Interviewer: The target is the XisI protein from Saprospirales: MDTLKKYQDAVVDLMEHYAATPFSNSPTVEKQVIADRERNRFQVIGFGWENEDKLVHSTFLHFEIKNGKVWVQQNWTEIPVATELMNRGVAKTDIVLGFVPEYARQDTEYAVA

The starting antibody Fv is: VH: QVQLQESGPGLVKPSETLSLTCTVSGFSITQYNYHWVRQAPGKGLEWLGVIFPGGITDYNTPFTSRLTISVDTSKNQFSLKLSSVTAADTAVYYCARANALGRHHWGQGTLVTVSS VL: EIVLTQSPDFQSVTPKEKVTITCRASQSISYYLHWYQQKPDQSPKLLIKHASTLASGIPSRFSGSGSGTDFTLTINSLEAEDAATYYCQQTEQYPYTFGQGTKLEIK

Predicted starting complex, target first:
């Protein structure tokens, strides 16, 4: 079994699931899935003009895969991404909450690095 | 510790704009989602909307024409404006924060009465 | 919009009894269901997140279960301080919605 491909598929599937539901009150802001499987960098970006004066360009989800582990580098959603990744076959010991400072990761029940 | 505190006028006249500010202390507001929720006296909770980092908003459907949620990062504040109010808008208004770590913080709430 | 229906609306209970409150969603919300406790003149307090995960600082006598459309909050061995109104909330999709509330009183 190719664990890297399995983890890449889990991350992409989660991102596509999130992106499938448009922003309900900002339909002109698109959720864009950006997946670089060669470099193991994955993002969902909100991009678009909310009105004639306001451009939205923000990263809502950011994952990386490093040394066989899935790093959650940003989560600006209310999705429990670690649970969602585990439901997609990512081992709990292979999840790192990268948005948590390193000194606090031991308190998260996930991997430190 | 992180605290949220609502502030603004407790009395607003019908047809005018209800304006509230939530001041966040102990943490920068640029990294989290912030919500407004209200509760009419003796009634249940009603979600009004959310503002995300970067300023994108989502509003509950009945409020889309009257509601504005905005953020002032220099003052570490976010705000609510609800235009054209009626007595039905009388409620306790709460600001709240949630994040991916499951930490939730609510303000104490502020009562706004719409009355002539 | 997703409607959440709680049952019962009201319950008067004896200390140390087991209490069960239900929340039914009008369509599947997976596990995106949360439970709040609200005491008079206080803001809501998160008890359970994502159907079954106990929030930080909440006593272990509280637990949650369910997925899809049927969810349950359980208080195992009720204490006097648990007299409050309990709300479920879904966060599967906007607009977020709350159940109508369940008021618990102590006999």
């Amino acid at each position: 079994m190719d664990t890297l491909k399995k983890y890449q598929d889990a991350v992409v599937d989660l991102m596509e699931h999130y992106a499938a539901t448009p922003f309900s009150n900002s339909p002109t802001v698109e959720k864009q899935v950006i997946a670089d499987r060669e470099r193991n960098r994955f993002q969902v970006i909100g991009f678009g003009w909310e009105n004639e004066d306001k451009l939205v360009h923000s990263t809502f989800l950011h994952f990386e895969i490093k040394n066989g582990k899935v790093w959650v580098q940003q989560n600006w959603t209310e999705i429990p991404v670690a649970t969602e990744l585990m439901n997609r076959g990512v081992a709990k010991t292979d999840i790192v909450l990268g948005f948590v400072p390193e000194y606090a990761r031991q308190d998260t029940e996930y991997a430190v690095a | 510790q992180v605290q949220l505190q609502e502030s603004g006028p407790g009395l607003v006249k019908p047809s005018e704009t209800l304006s509230l500010t939530c001041t966040v202390s102990g943490f920068s507001i640029t990294q989290y989602n912030y919500h407004w929720v209200r509760q009419a006296p003796g009634k249940g909770l009603e979600w009004l909307g959310v503002i995300f980092p970067g300023g994108i908003t989502d509003y509950n459907t009945p409020f889309t024409s009257r509601l504005t949620i905005s953020v002032d990062t220099s003052k570490n504040q976010f705000s609510l404006k609800l235009s054209s109010v009626t007595a039905a808008d009388t409620a306790v208004y709460y600001c709240a924060r949630a994040n991916a770590l499951g930490r939730h913080h609510w303000g104490q709430g502020t009562l706004v009465t719409v009355s002539s | 919009e997703i409607v959440l229906t709680q049952s019962p609306d009201f319950q008067s209970v004896t200390p140390k009894e087991k209490v069960t409150i239900t929340c039914r969603a009008s369509q599947s919300i997976s596990y995106y269901l949360h439970w709040y406790q609200q005491k008079p003149d206080q803001s809501p307090k998160l008890l359970i997140k994502h159907a079954s995960t106990l929030a930080s600082g909440i006593p272990s006598r509280f637990s949650g279960s369910g997925s899809g459309t049927d969810f349950t909050l359980t208080i195992n061995s009720l204490e006097a301080e648990d007299a409050a109104t309990y709300y479920c909330q879904q966060t599967e999709q906007y607009p977020y919605t709350f159940g109508q509330g369940t008021k618990l009183e102590i006999k």

Designer: All structures and binding effects here are computed predictions, not experimental measurements.

Interviewer: With each chain numbered sequentially, H: and L: marking the heavy and light chains and target residues unprefixed, what does H:p.Phe52Val + H:p.Pro53Gln + H:p.Thr57His do?

Designer: In CDR-H2, H:Phe52 rests on Phe60 and H:Pro53 on Trp76, while H:Thr57 grazes Asn25, Ser26 and Glu50. The modelled interface is essentially unchanged, so the start remains the running best. Valine touches both aromatics, glutamine keeps Trp76 and histidine hydrogen-bonds to Glu50, with no net benefit.

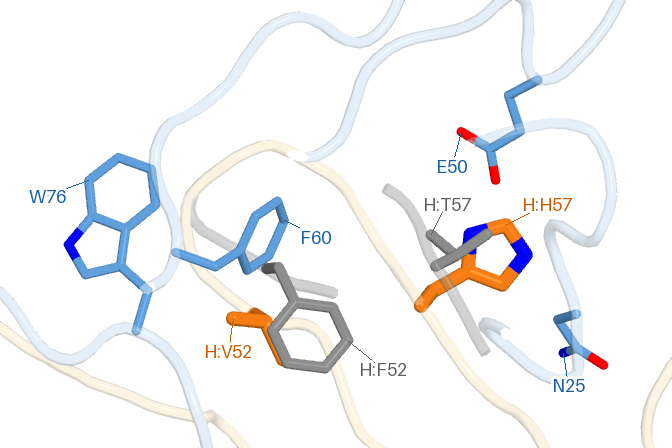
H:p.Thr57His and H:p.Phe52Val near Asn25, Glu50, Phe60 and Trp76, with old side chains gray, new ones orange and target residues blue. These views use one predicted model apiece and draw its polar contacts as dashes; the description keeps to bonds found in a majority of the models.

Interviewer: What about H:p.His35Ala + L:p.Tyr32Gln?

Designer: H:His35 in CDR-H1 hydrogen-bonds to Glu78, while L:Tyr32 in CDR-L1 lies against Pro80 and bonds to Glu84. The modelled interface deteriorates sharply, and no reliable pose emerges. Removing partners for two carboxylates is a plausible cause, though the mutations cannot be judged separately.

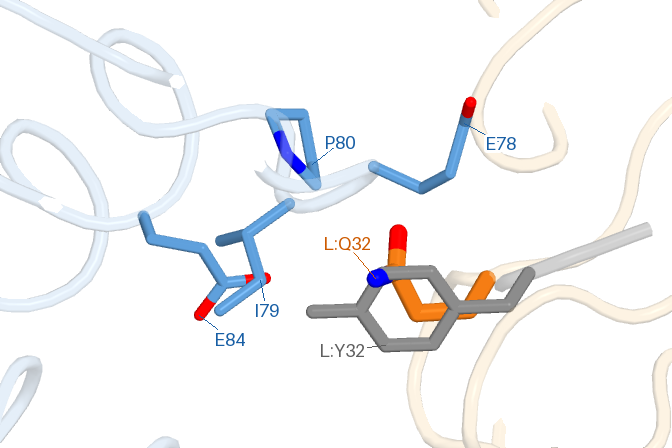
L:p.Tyr32Gln beside Glu78, Ile79, Pro80 and Glu84.

Interviewer: And H:p.Pro53Ser + L:p.Tyr32Ala?

Designer: The proline contacts Trp76, and the tyrosine Pro80 and Glu84. Again the modelled interface deteriorates greatly, leaving the binding geometry uncertain. I suspect the missing tyrosine, since alanine offers neither ring nor hydroxyl, but serine may contribute.

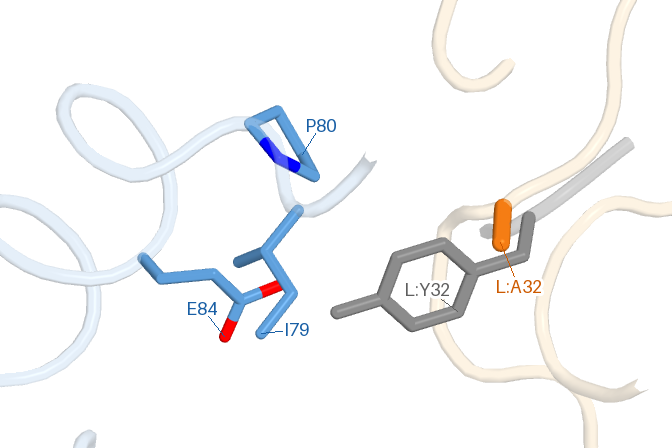
L:p.Tyr32Ala beside Ile79, Pro80 and Glu84.

Interviewer: How does H:p.Asp58Tyr fare alone?

Designer: H:Asp58 in CDR-H2 hydrogen-bonds to Ser24 and leans on Asn25. With this single mutation, the modelled interface deteriorates severely. The mutant cannot be placed confidently, which suggests that this target loop suits a compact hydrogen-bond acceptor better than a bulky ring.

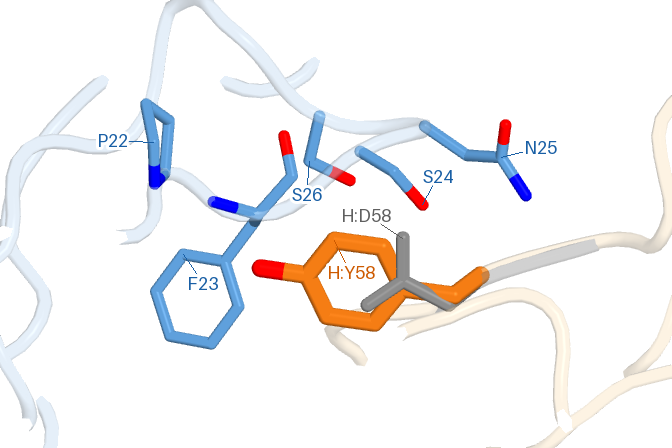
H:p.Asp58Tyr laid onto the earlier design's pose, near Phe23, Ser24 and Asn25.

Interviewer: What happens with H:p.Gln31Asn + H:p.Pro53Leu + H:p.Ile56Val?

Designer: H:Gln31 in CDR-H1 brushes Trp76, H:Pro53 rests on it, and H:Ile56 sits among Phe23, Val29, Val56 and Phe60. The modelled interface holds about level, and the start is kept. Asparagine hydrogen-bonds to Trp76 and leucine still covers it, but the shorter valine loses Val29. Small gains and losses may cancel.

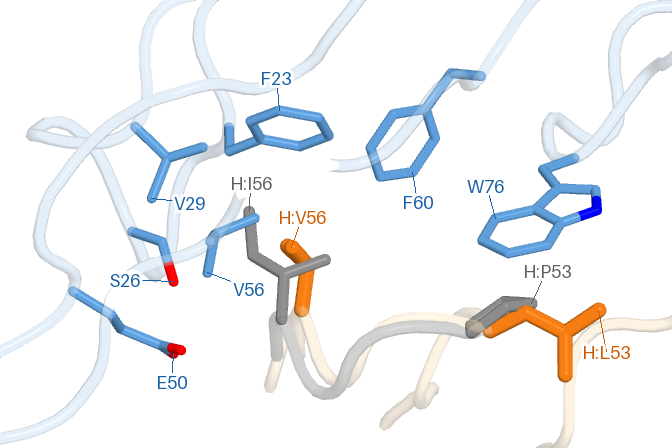
H:p.Ile56Val and H:p.Pro53Leu with Phe23, Val29, Val56, Phe60 and Trp76.

Interviewer: What of H:p.Thr30Ser + H:p.Asn33Thr + L:p.Glu92Tyr?

Designer: In CDR-H1, H:Thr30 skims Trp76 and H:Asn33 bonds to its backbone. L:Glu92 in CDR-L3 has no stable contact. The modelled interface improves, making this mutant the running best. H:Thr33 now lies against Glu78 and hydrogen-bonds to it, while the other two new residues make no lasting contact and H:Phe52 loosens from Phe60. A hydroxyl serving that carboxylate may explain the gain, although no mutant isolates it.

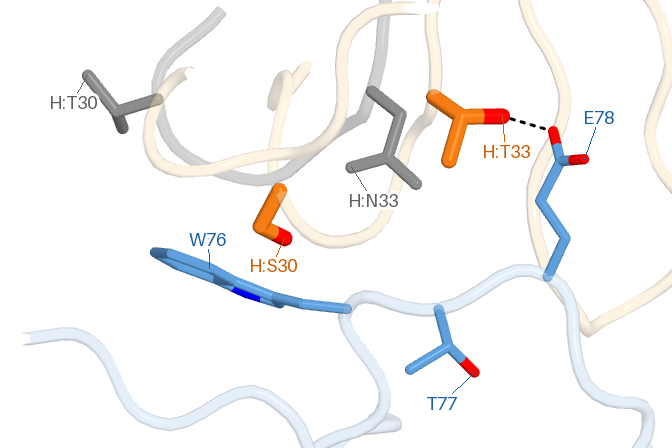
H:p.Asn33Thr and H:p.Thr30Ser near Trp76, Thr77 and Glu78.

Interviewer: On that background, what does H:p.Ile56Phe do?

Designer: The isoleucine occupies the hydrophobic patch of Phe23, Val29, Val56 and Phe60. The modelled interface deteriorates. Phenylalanine keeps those partners and adds Ser26, and H:Phe52 gains packing too, so contacts alone do not explain the result. Perhaps a rigid ring fits less comfortably than an aliphatic chain.

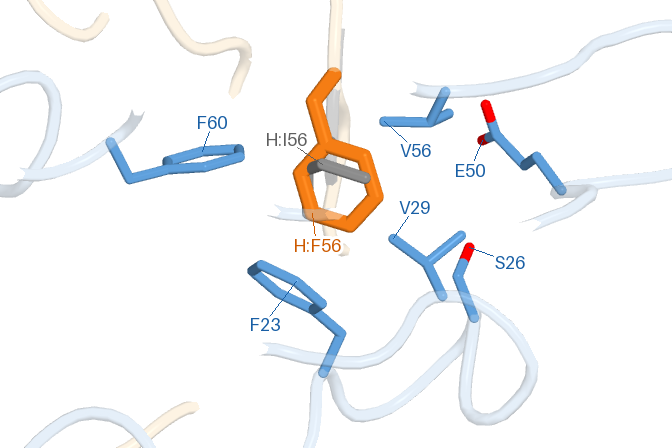
H:p.Ile56Phe among Phe23, Ser26, Val29, Val56 and Phe60.

Interviewer: And H:p.Ser30Gly + H:p.Ile56Leu?

Designer: H:Ser30 has no regular partner, and H:Ile56 sits in that same patch. Here the modelled interface improves, and both mutations join the running best. Leucine keeps the same hydrophobic neighbours, glycine stays clear of the target, and L:Tyr94 gains a hydrogen bond to Glu78. Either leucine's different branching or glycine's backbone freedom could help the loops settle.

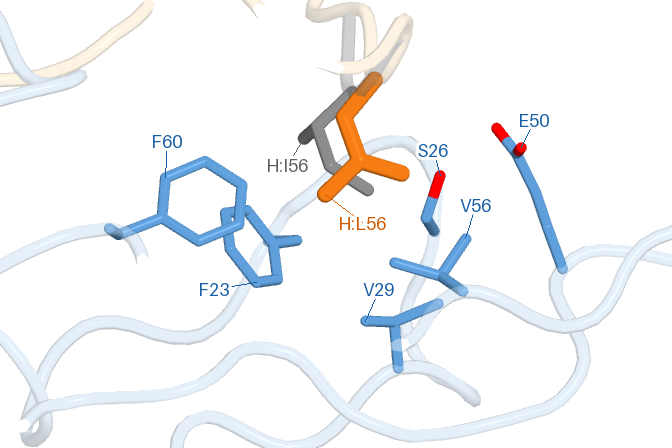
H:p.Ile56Leu among Phe23, Val29, Val56 and Phe60.

Interviewer: What comes of H:p.Tyr59Asn + H:p.Leu101Tyr + L:p.Tyr32Ala?

Designer: H:Tyr59 lightly touches Asn25, H:Leu101 in CDR-H3 meets Phe99, and L:Tyr32 holds Pro80 and Glu84. The modelled interface deteriorates heavily, with no dependable pose. This fits the earlier replacements of L:Tyr32, though each came with other mutations.

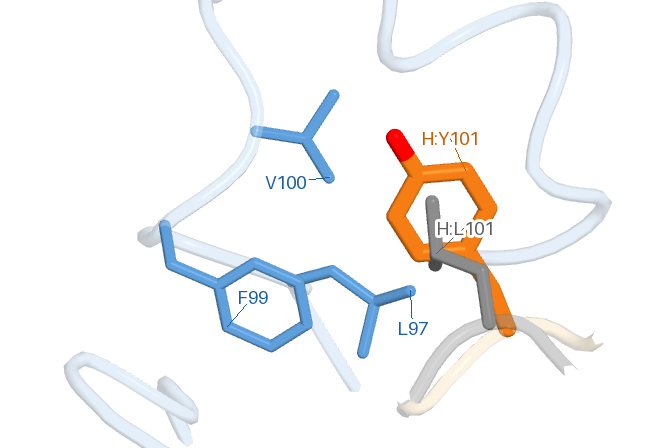
H:p.Leu101Tyr near Leu97, Phe99 and Val100.

Interviewer: How about H:p.Gly30Val + L:p.Tyr31Leu?

Designer: H:Gly30 has no steady partner, whereas L:Tyr31 in CDR-L1 covers Pro80, Thr83 and Glu84 and hydrogen-bonds to that glutamate. The modelled interface deteriorates markedly. Valine only grazes Phe99, leucine disengages, and the L:Tyr94 bond disappears. Leucine probably lacks the reach and hydroxyl this target helix calls for, though valine might also strain its own loop.

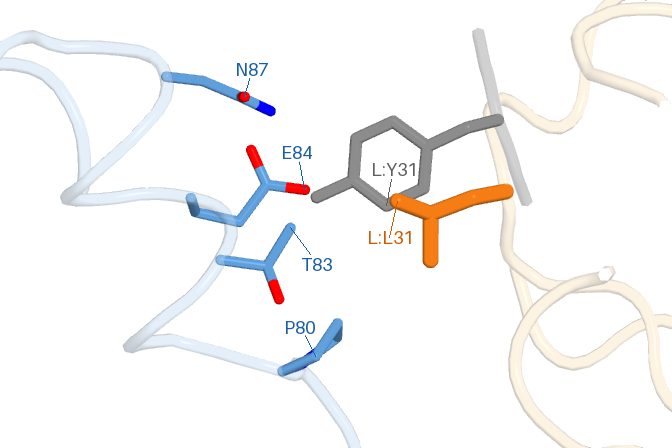
L:p.Tyr31Leu beside Pro80, Thr83, Glu84 and Asn87.

Interviewer: What does H:p.Phe52Trp + H:p.Thr57Ile + H:p.Tyr59Ile give?

Designer: All three currently make glancing contacts: H:Phe52 with Trp76, H:Thr57 with Asn25 and Ser26, and H:Tyr59 with Asn25. The modelled interface deteriorates by a wide margin. Tryptophan does engage Phe60 and Trp76, bonding to the latter's backbone, and the H:Ile59 backbone bonds to Asn25. However, Glu78 loses its packing with H:Thr33 and its bond with L:Tyr94, and L:Tyr31 leaves Thr83. Extra bulk here may disturb the fit elsewhere.

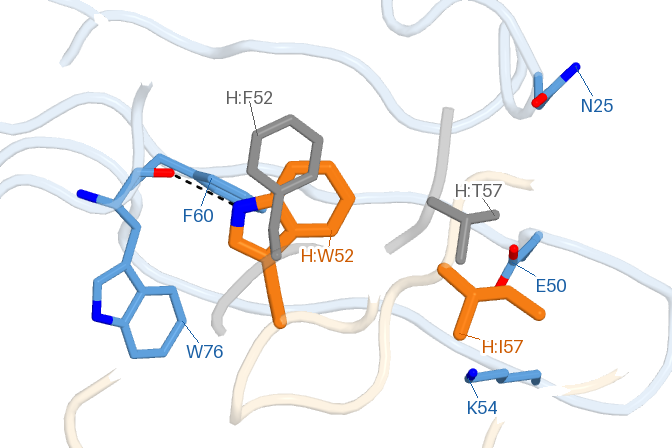
H:p.Phe52Trp and H:p.Thr57Ile with Asn25, Glu50, Phe60 and Trp76.

Interviewer: And H:p.Tyr34Asp by itself?

Designer: H:Tyr34 in CDR-H1 makes no stable contact with the target. The modelled interface improves greatly, and this mutant becomes the running best. Aspartate makes no stable contact either, but H:Ile29 now meets Phe99, the H:Gly30 backbone bonds to Trp76, and H:Gln31 lies against Asn75. The effect appears indirect: replacing the large ring may let the loop settle closer to the target.

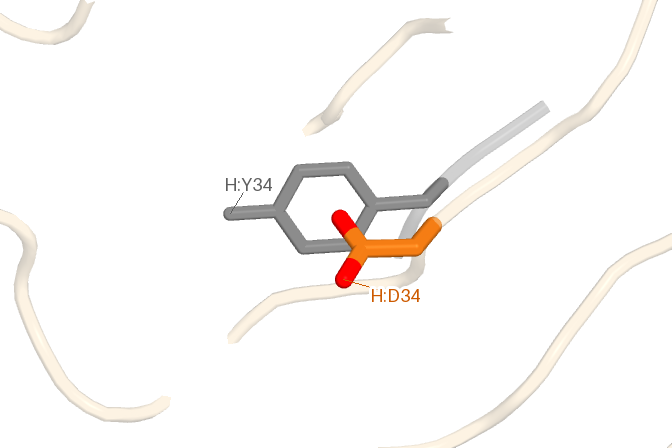
H:p.Tyr34Asp, with no target residue close enough to be drawn.

Interviewer: What follows from H:p.Gln31Asn + H:p.Pro53Phe + L:p.Tyr31Arg?

Designer: H:Gln31 now bonds to Gln74 and nestles against it, Asn75, Trp76 and Phe99. H:Pro53 touches Trp76, and L:Tyr31 spans Pro80, Thr83 and Glu84. The modelled interface deteriorates steeply, and no trustworthy pose remains. Asparagine, tolerated earlier, may now be too short, but the added phenyl ring or lost tyrosine could equally be responsible.

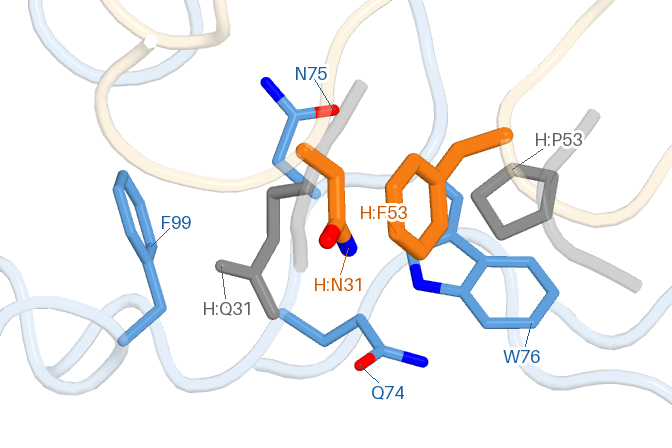
H:p.Gln31Asn and H:p.Pro53Phe near Gln74, Asn75, Trp76 and Phe99.

Interviewer: How does H:p.Gln31Arg + H:p.Phe52Asn + L:p.Thr91Ser do?

Designer: H:Gln31 has those same partners, H:Phe52 is back against Phe60, and L:Thr91 in CDR-L3 brushes Glu78. Once more the modelled interface deteriorates badly, without a convincing placement. Arginine might crowd the glutamine's niche, while asparagine gives up aromatic packing.

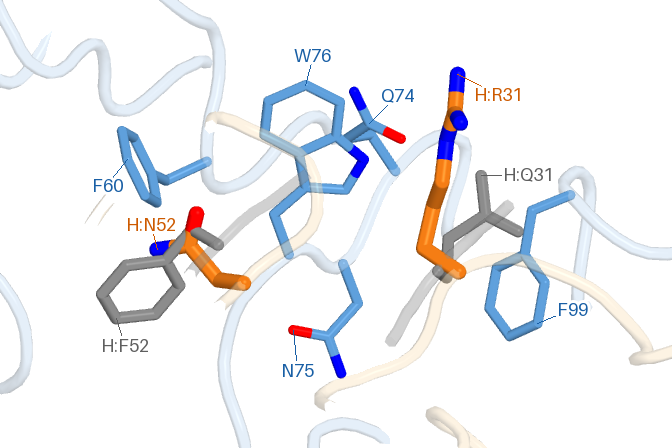
H:p.Gln31Arg and H:p.Phe52Asn with Phe60, Gln74, Trp76 and Phe99.

Interviewer: What about H:p.Ala98Arg + L:p.Tyr32Gln?

Designer: H:Ala98 in CDR-H3 just reaches Glu78, and L:Tyr32 engages Pro80 and Glu84. The modelled interface deteriorates strongly. Arginine lies against Glu78, and glutamine bonds to that residue's backbone while touching Ile79 and Pro80. These contacts apparently cannot replace the tyrosine's bond to Glu84 and the recently gained CDR-H1 contacts, which all vanish.

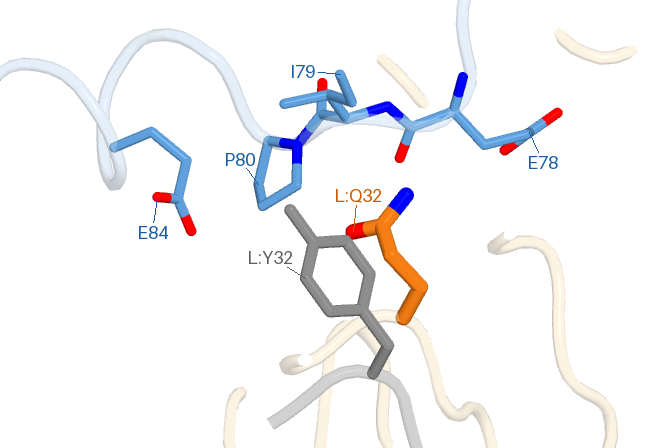
L:p.Tyr32Gln near Glu78, Ile79, Pro80 and Glu84.

Interviewer: And H:p.His35Lys + H:p.Leu101Met + L:p.Tyr31Leu?

Designer: H:His35 bonds to Glu78, H:Leu101 rests on Phe99, and L:Tyr31 covers Pro80, Thr83 and Glu84. For this mutant the modelled interface deteriorates substantially. Lysine forms a salt bridge with Glu78, but the pose shifts, methionine meets Leu97 instead of Phe99, leucine disengages, and H:Gly30 and H:Gln31 lose contacts. A favorable charge pair seems unable to offset that disruption.

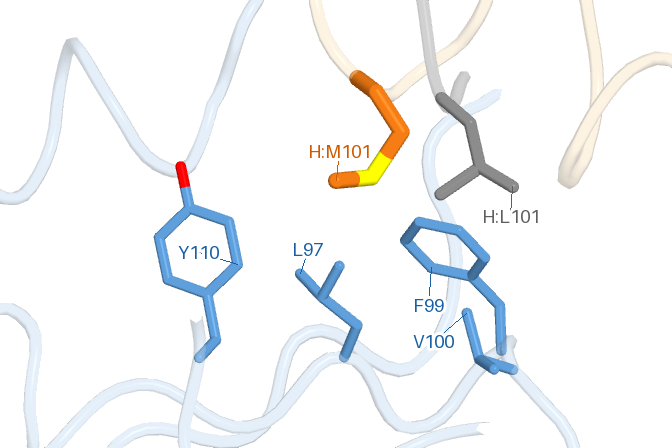
H:p.Leu101Met near Leu97, Phe99, Val100 and Tyr110.

Interviewer: Which design is best overall?

Designer: The one carrying H:p.Thr30Gly + H:p.Asn33Thr + H:p.Tyr34Asp + H:p.Ile56Leu + L:p.Glu92Tyr. Its modelled interface improves greatly over the start, and its pose is predicted confidently.

Its sequence is: VH: QVQLQESGPGLVKPSETLSLTCTVSGFSIGQYTDHWVRQAPGKGLEWLGVIFPGGLTDYNTPFTSRLTISVDTSKNQFSLKLSSVTAADTAVYYCARANALGRHHWGQGTLVTVSS VL: EIVLTQSPDFQSVTPKEKVTITCRASQSISYYLHWYQQKPDQSPKLLIKHASTLASGIPSRFSGSGSGTDFTLTINSLEAEDAATYYCQQTYQYPYTFGQGTKLEIK

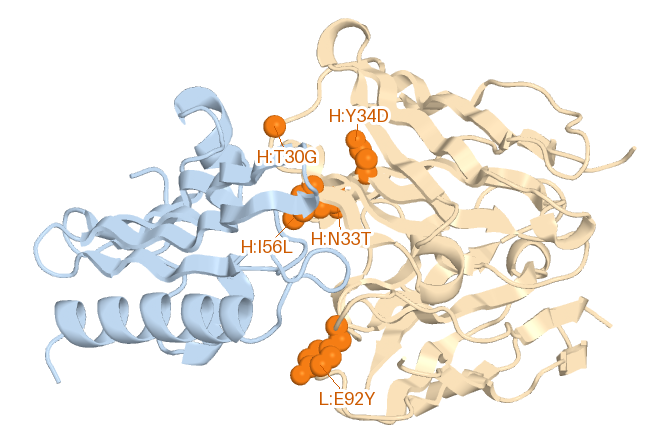
The whole final complex, with the target pale blue, the binder pale orange and side chains that differ from the start as orange spheres.

Interviewer: What does this target want from a binder?

Designer: The predictions favor hydrogen-bond donors around Glu78, supplied by H:Thr33, H:His35 and L:Tyr96. They also favor L:Tyr31 and L:Tyr32, whose rings cover Pro80 and whose hydroxyls suit Glu84. Every mutant replacing either of those two fares far worse, although always alongside other mutations.

In CDR-H2, they favor an aliphatic residue such as H:Leu56 against Phe23 and Phe60, and the small, polar H:Asp58 beside Ser24 and Asn25. Around Gln74, Asn75, Trp76 and Phe99, they favor close packing from H:Ile29, H:Gln31, H:Ala100 and H:Leu101, apparently helped indirectly by H:Asp34.

They argue against aromatic replacements for H:Leu56 or H:Asp58, and against adding local contacts, even a salt bridge, at the expense of the fit across the other loops.